# Shaping a nanobody against a Vibrionaceae MGMT family protein

Target, an MGMT family protein or one domain of it: MKWNQLLDLLKSSLPLGSITTYGELSDHLFGHREGGQSVRSMLQAAVDSDFTNSRFTNRVIYTNGKVADVNGQIYQLEAEGIEIKDNRVDLSKVKLVTF

Starting nanobody: QWQLVESGGGLVQAGGSLRLSCTASGFTVSSVAMGWYRQTAGNEREWVALISRGGSTVYADSVKGRFTISRDNAKNTVYLQMNSLKPEDTAVYYCTADTDPDGDSDDSLYWGQGTPVTVSS

In silico complex, binder last:
Amino acid sequence: MKWNQLLDLLKSSLPLGSITTYGELSDHLFGHREGGQSVRSMLQAAVDSDFTNSRFTNRVIYTNGKVADVNGQIYQLEAEGIEIKDNRVDLSKVKLVTF
Amino acid sequence: QWQLVESGGGLVQAGGSLRLSCTASGFTVSSVAMGWYRQTAGNEREWVALISRGGSTVYADSVKGRFTISRDNAKNTVYLQMNSLKPEDTAVYYCTADTDPDGDSDDSLYWGQGTPVTVSS
């Protein structure tokens, strides 16, 4: 899977104020939840190509709600109306996209 | 104690092949997701390949079709077969094991010490 195909999926599936997780993307792309490192690698490749892609990649967080705060992620998610406390999103209070 | 020992790195001409080995101790290589990363001088480590507990394989775009990850459970060893090598494949290659295959945290990875690969033109 090339990173531009993953980016297109995020653009079509993740509206403003929604999130998904690396585990959900892994399950969708690979049929198992063990590929989060691959997903993170593809998302960072998209940002490295054009930083404005972070607008979409910042909507992907860890399966336990943790936010790594790379590429301005916390600032963006809070601006989108997502509450973050101690670098963690309460997944029960957000629009969590699954595939 | 979990340990990962890489071997098989070296100097090779462009277009050549190398096979890297990663022998694990303290756990069974089929019980966790295993992978390879690489690092060029002055850069962050870059993910290369993954093999899931069930044997499903995934590759970075830059190596797809040239590299193959595989597993030999009897030897408790994971391999990276690298074919059609290019100078840009020059890096230190690291074997990884994910201690939490249902999680996706950065701190769940065990790392080997790395094996250097140099691809000359």

Numbering is sequential along each chain, not by antibody convention. At the starting site, the binder's CDR2 loop meets target Phe30, His32 and Glu34. Its CDR3 loop reaches target Arg40, Tyr62 and Thr63, and its framework rests on the target helix bearing Gln37 and Ser38.

All structures and mutation effects here are inferred by computation, not measured. Each round mutates the binder and is compared with the running best, initially the starting nanobody.

## Across the three CDR loops

Q: In round 1, does p.Ser52His with p.Asp104Met improve or worsen predicted binding?

A: It worsens it. Binder Ser52 packs against target His32 and Glu34, while binder Asp104 hydrogen-bonds to target Gly23 and Thr63. Histidine needs more room and methionine cannot replace those side-chain bonds, so either could be responsible. The variant cannot be placed reliably, leaving its contacts unknown.

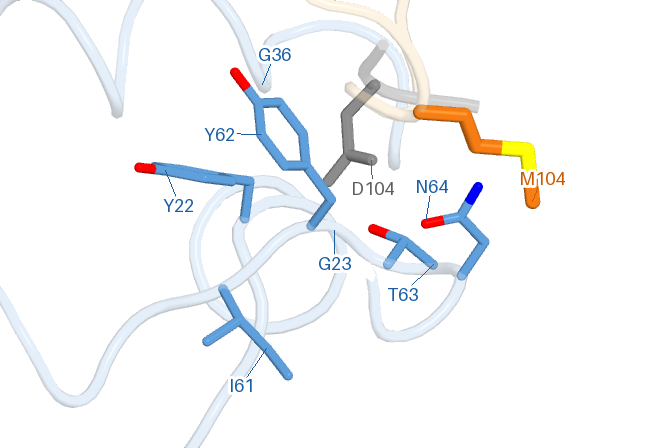
Mutation p.Asp104Met, old side chain gray and new orange, with target residues including Gly23, Tyr62 and Thr63 in blue. Here and below, any dashes link polar atoms that lie close in one sampled model; only those that persist from model to model count as bonds in the text.

Q: Round 2's p.Ala33Asn with p.Leu50His would impair recognition of the target. True?

A: True, predicted recognition is impaired. Both original residues graze target Glu34, and binder Leu50 also skims target His32 and Gly35. Polar replacements may lack suitable partners here, though no dependable complex emerges to show it.

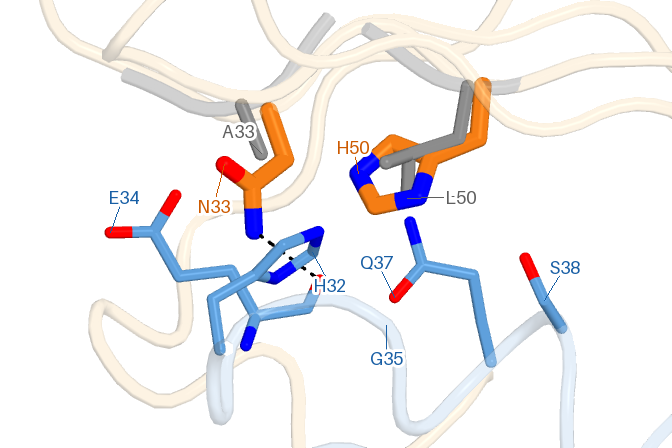
Mutations p.Leu50His and p.Ala33Asn near target His32, Glu34 and Gly35.

Q: Does p.Leu50Ile with p.Arg53Lys make a better binder in round 3?

A: No, a worse one by prediction, with uncertain placement. Binder Leu50 makes only glancing contact, but Arg53 holds target Glu34 through packing, a backbone hydrogen bond and a salt bridge. Lysine keeps the charge without arginine's forked tip, and isoleucine branches nearer the backbone, so shape may matter at either position.

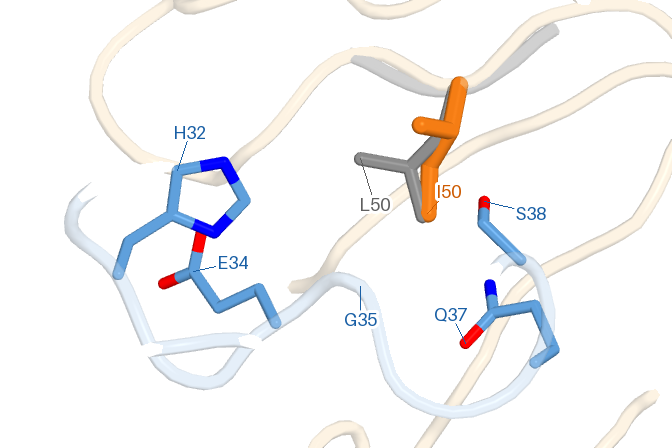
Mutation p.Leu50Ile near target His32, Glu34 and Gly35.

Q: In round 4, does predicted binding get worse or better with p.Leu50Gly and p.Leu109Asn?

A: Worse, most likely. Binder Leu109 lies against target Gln37, and Leu50 brushes the target's Glu34 loop. Removing both leucines plausibly costs nonpolar packing, although the new arrangement is unresolved.

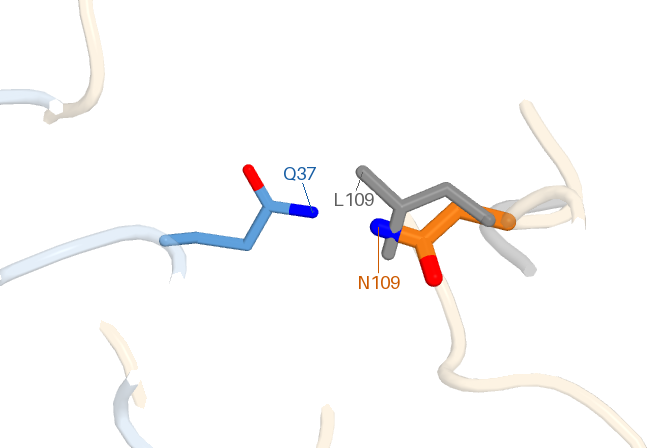
Mutation p.Leu109Asn beside target Gln37, overlaid on the earlier design's pose.

## Around target Glu34 and Phe30

Q: Does round 5's p.Arg53Glu with p.Ser105Gly improve or worsen modelled binding?

A: It worsens it, and no clear docking emerges. Glutamate puts a negative charge where arginine pairs with target Glu34, suggesting repulsion. Binder Ser105 only skims target Tyr62 and Lys66, but glycine could also contribute by loosening CDR3.

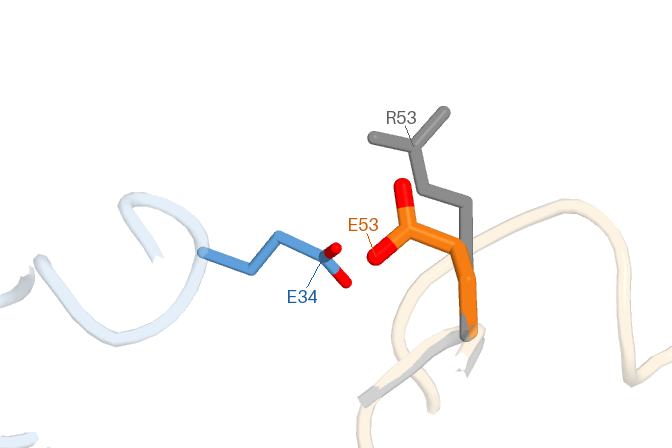
Mutation p.Arg53Glu beside target Glu34, overlaid on the earlier design's pose.

Q: Round 6's p.Ala33Leu with p.Val58Ser would impair recognition. True?

A: True, according to the prediction. Binder Ala33, just touching target Glu34, grows much larger, while binder Val58, against target Phe30, becomes smaller and polar. The variant's contacts are uncertain, and this pairing cannot separate the two effects.

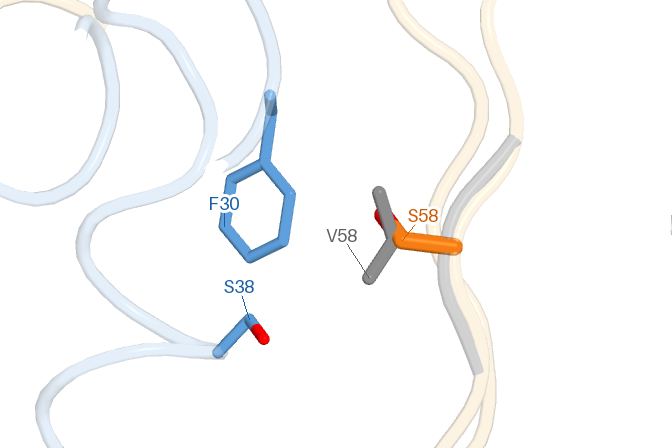
Mutation p.Val58Ser near target Phe30 and Ser38, overlaid on the earlier design's pose.

Q: Does p.Ala33Leu alone make a better binder in round 7?

A: No, a worse one is predicted, without a reliable placement. Alanine's methyl group sits at the edge of target Glu34, where leucine may not fit. Crowding would also be consistent with round 2's asparagine.

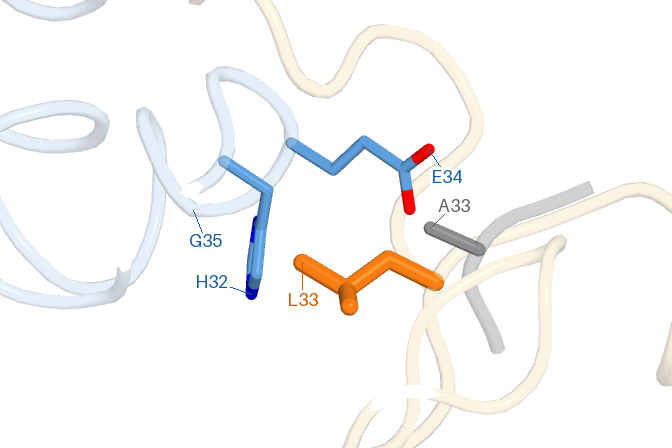
Mutation p.Ala33Leu near target His32, Glu34 and Gly35.

Q: In round 8, is binding expected to get worse or better with p.Arg53Tyr?

A: Worse, most likely. Tyrosine can pack and hydrogen-bond, but lacks the positive charge for a salt bridge to target Glu34. That loss is a plausible cause, though the new contacts cannot be established.

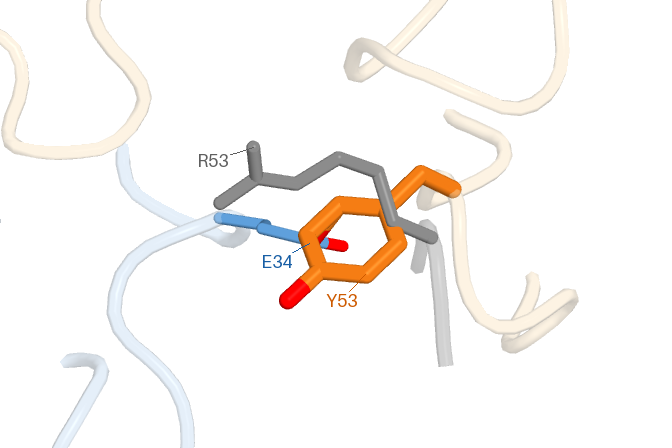
Mutation p.Arg53Tyr beside target Glu34.

Q: Does p.Val58Ser alone improve or worsen predicted binding in round 9?

A: It improves it greatly, and the variant becomes the running best. Like valine, serine packs against target Phe30. Binder Trp47 now also meets that ring and hydrogen-bonds to target Ser38, while binder Tyr37 moves its hydrogen bond from the side chain of target Gln37 to its backbone. The smaller residue may let the framework settle more snugly. Round 6's setback therefore points to p.Ala33Leu.

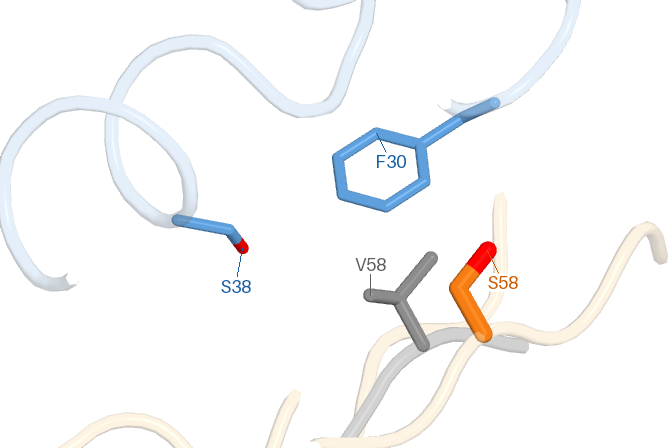
Mutation p.Val58Ser near target Phe30 and Ser38.

## CDR2 and CDR3 together

Q: Round 10's p.Ser52Thr with p.Thr99Ser would impair recognition. True?

A: Not true; predicted recognition improves, and both mutations join the running best. With an extra methyl group, binder residue 52 packs against target Glu34 as well as His32. Binder residue 99 makes no consistent contact before or after, but could influence loop shape. Neither mutation earns the credit alone.

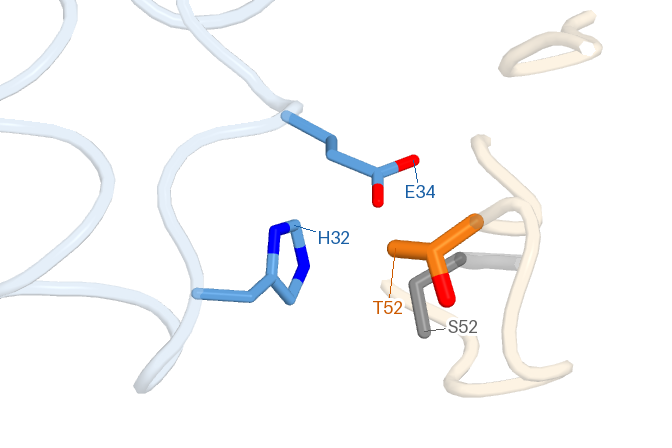
Mutation p.Ser52Thr near target His32 and Glu34.

Q: Does p.Arg53Asn with p.Asp106Ile make a better binder in round 11?

A: No, a far worse one by prediction, with no trustworthy placement. Neutral asparagine cannot keep the salt bridge to target Glu34. Binder Asp106 lightly touches target Arg40, Tyr62 and Lys66, a positively charged patch that probably suits isoleucine less well.

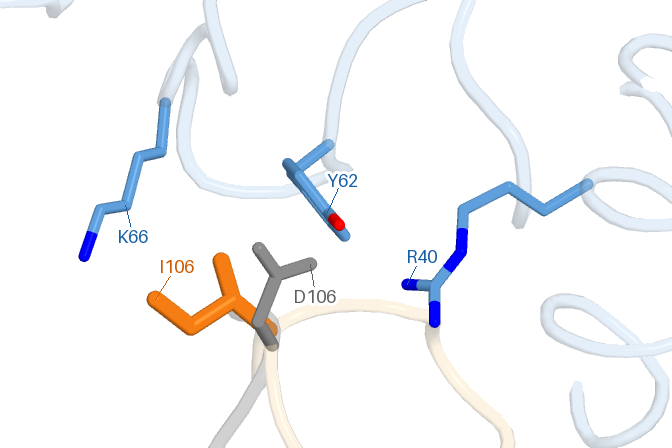
Mutation p.Asp106Ile near target Arg40, Tyr62 and Lys66.

Q: In round 12, does modelled binding get worse or better with p.Thr52Ser and p.Pro101Ser?

A: Better, most likely, and both are carried forward. The restored binder Ser52 keeps target His32 but releases Glu34. Binder Pro101 packs against target Glu34, whereas its replacement only brushes target Arg33 and Glu34.

The nanobody also shifts. Its Ala33 now packs against target Glu34 and its Glu46 against target Lys2. Binder Tyr37 transfers its hydrogen bond to the backbone of target Ser38, which binder Trp47 leaves. Removing proline's rigid ring may permit this rearrangement, but that mutation is not tested alone.

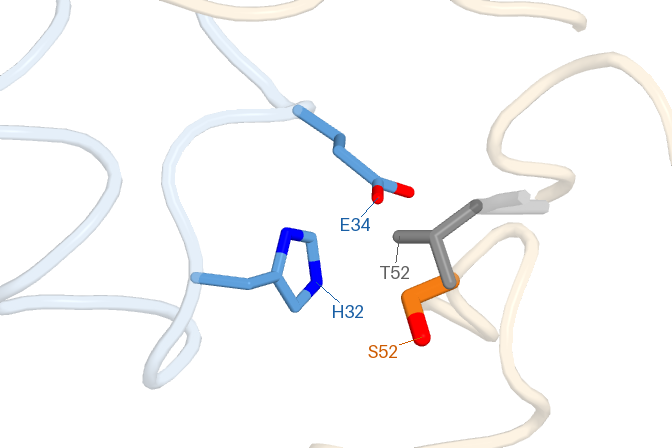
Mutation p.Thr52Ser near target His32 and Glu34.

Q: Does round 13's p.Arg53Ile with p.Asp104Glu improve or worsen computed binding?

A: It worsens it sharply. Isoleucine retains the packing and backbone hydrogen bond with target Glu34 but loses the salt bridge. Glutamate still lies against target Thr63 and Asn64, yet loses aspartate's hydrogen bonds to their backbone, perhaps because it is one carbon longer. Either loss could matter.

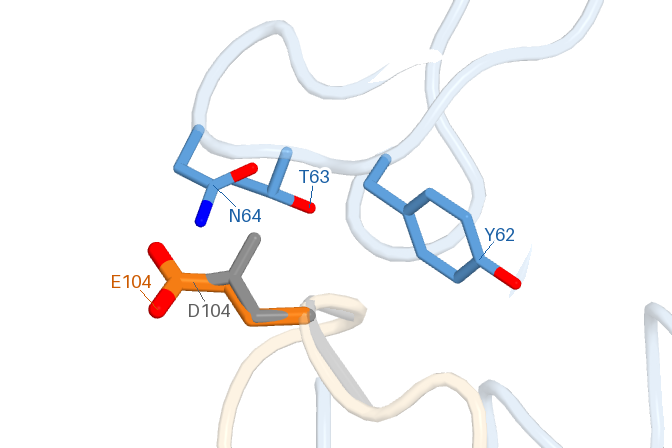
Mutation p.Asp104Glu near target Tyr62, Thr63 and Asn64.

## Along CDR3

Q: Round 14's p.Ser101Arg with p.Gly103Ser would impair recognition. True?

A: True, predicted recognition is severely impaired. Binder residue 101 still only grazes target Arg33 and Glu34. Binder Ser103 keeps glycine's bonds to target Thr63 and adds contacts with target Tyr22, Arg33 and Gly36. However, binder Leu50, Asp100 and Asp102 lose contacts with target His32, Gly36 and Arg33, respectively. Local gains may come at the expense of the wider fit.

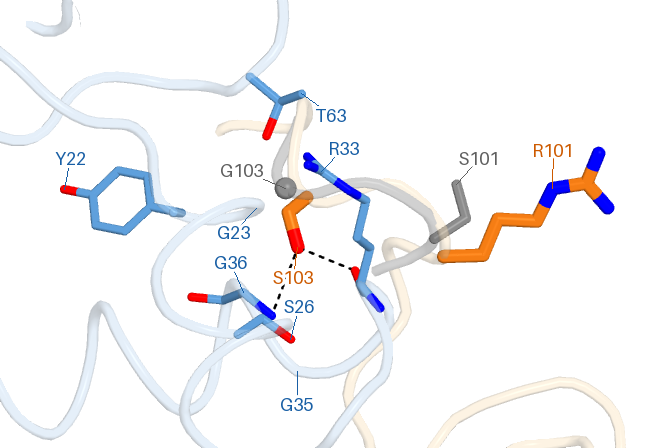
Mutations p.Gly103Ser and p.Ser101Arg near target Tyr22, Arg33, Gly36 and Thr63.

Q: Does p.Gly103Asp make a better binder in round 15?

A: No, a much worse one is predicted. Aspartate packs against target Tyr22, Tyr62 and Thr63, and replaces glycine's backbone bonds to target Thr63 with side-chain bonds to target Gly23 and Thr63. Meanwhile, binder Trp47 loses target Met1, and binder Asp98 loses its bond to target Ser38. As in round 14, a side chain here seems to disturb contacts elsewhere.

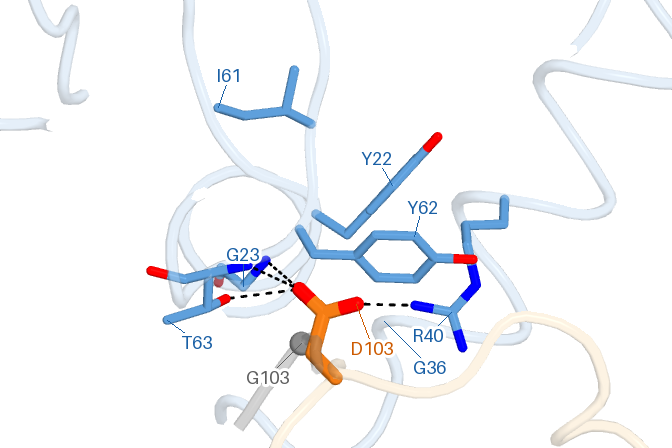
Mutation p.Gly103Asp near target Tyr22, Gly23, Tyr62 and Thr63.

Q: In round 16, does predicted binding get worse or better with p.Asp107Glu and p.Ser108Gly?

A: Far worse, most likely. Binder Asp107 bonds through its backbone to target Gln37 and Arg40, whereas glutamate scarcely reaches the former. Binder residue 108, previously in glancing contact, gains a backbone bond to target Gln37, as does binder Ser105, and binder Asp61 bonds to target Gln5. These gains apparently cannot offset the losses, which include binder Arg53's salt bridge and hydrogen bonds from binder Asp98 and Ser99.

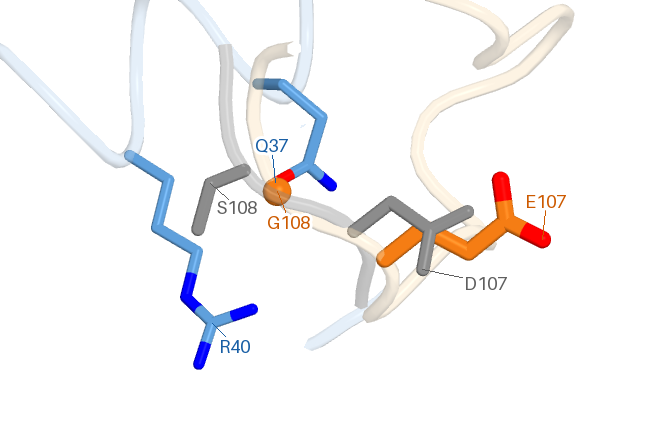
Mutations p.Asp107Glu and p.Ser108Gly near target Gln37 and Arg40.

## The whole interface

The overall best comes from round 12 and carries p.Val58Ser, p.Thr99Ser and p.Pro101Ser. It is predicted to be far better than the start, with a confidently modelled interface.

Final nanobody: QWQLVESGGGLVQAGGSLRLSCTASGFTVSSVAMGWYRQTAGNEREWVALISRGGSTSYADSVKGRFTISRDNAKNTVYLQMNSLKPEDTAVYYCTADSDSDGDSDDSLYWGQGTPVTVSS

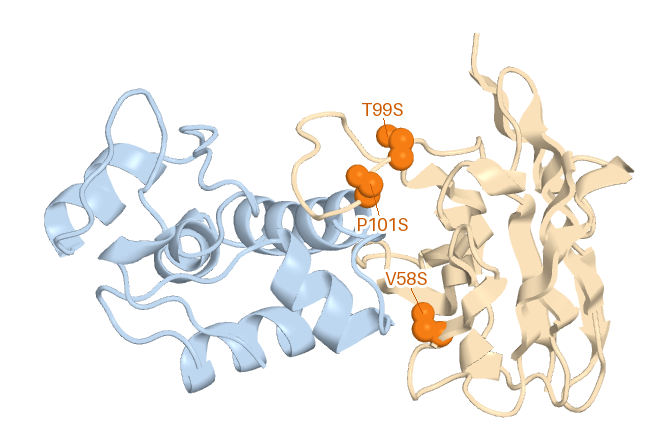
The final complex, target pale blue and binder pale orange, with side chains that differ from the start as orange spheres.

Around target Phe30, His32 and Glu34, the predictions favor a binder with Arg53 for the salt bridge, small residues at 33 and 58, and Trp47 and Leu50 for packing. Binder Ser58 is the only improvement isolated; Ser99 and Ser101 each arrive with another mutation.

In CDR3, they favor short polar side chains and an accessible backbone. Binder Asp98 bonds to the target backbone from Gly36 to Ser38, and binder Asp102 and Asp106 pair with target Arg33 and Lys66. Binder Gly103 and Asp104 hold target Thr63, while binder Asp107 and Leu109 engage target Gln37.

The predictions argue against replacing binder Arg53, enlarging Ala33 or giving Gly103 a side chain. On the weaker evidence of paired mutations, they also discourage replacing binder Leu50 or Asp106 and lengthening Asp104 or Asp107, even with the charge preserved.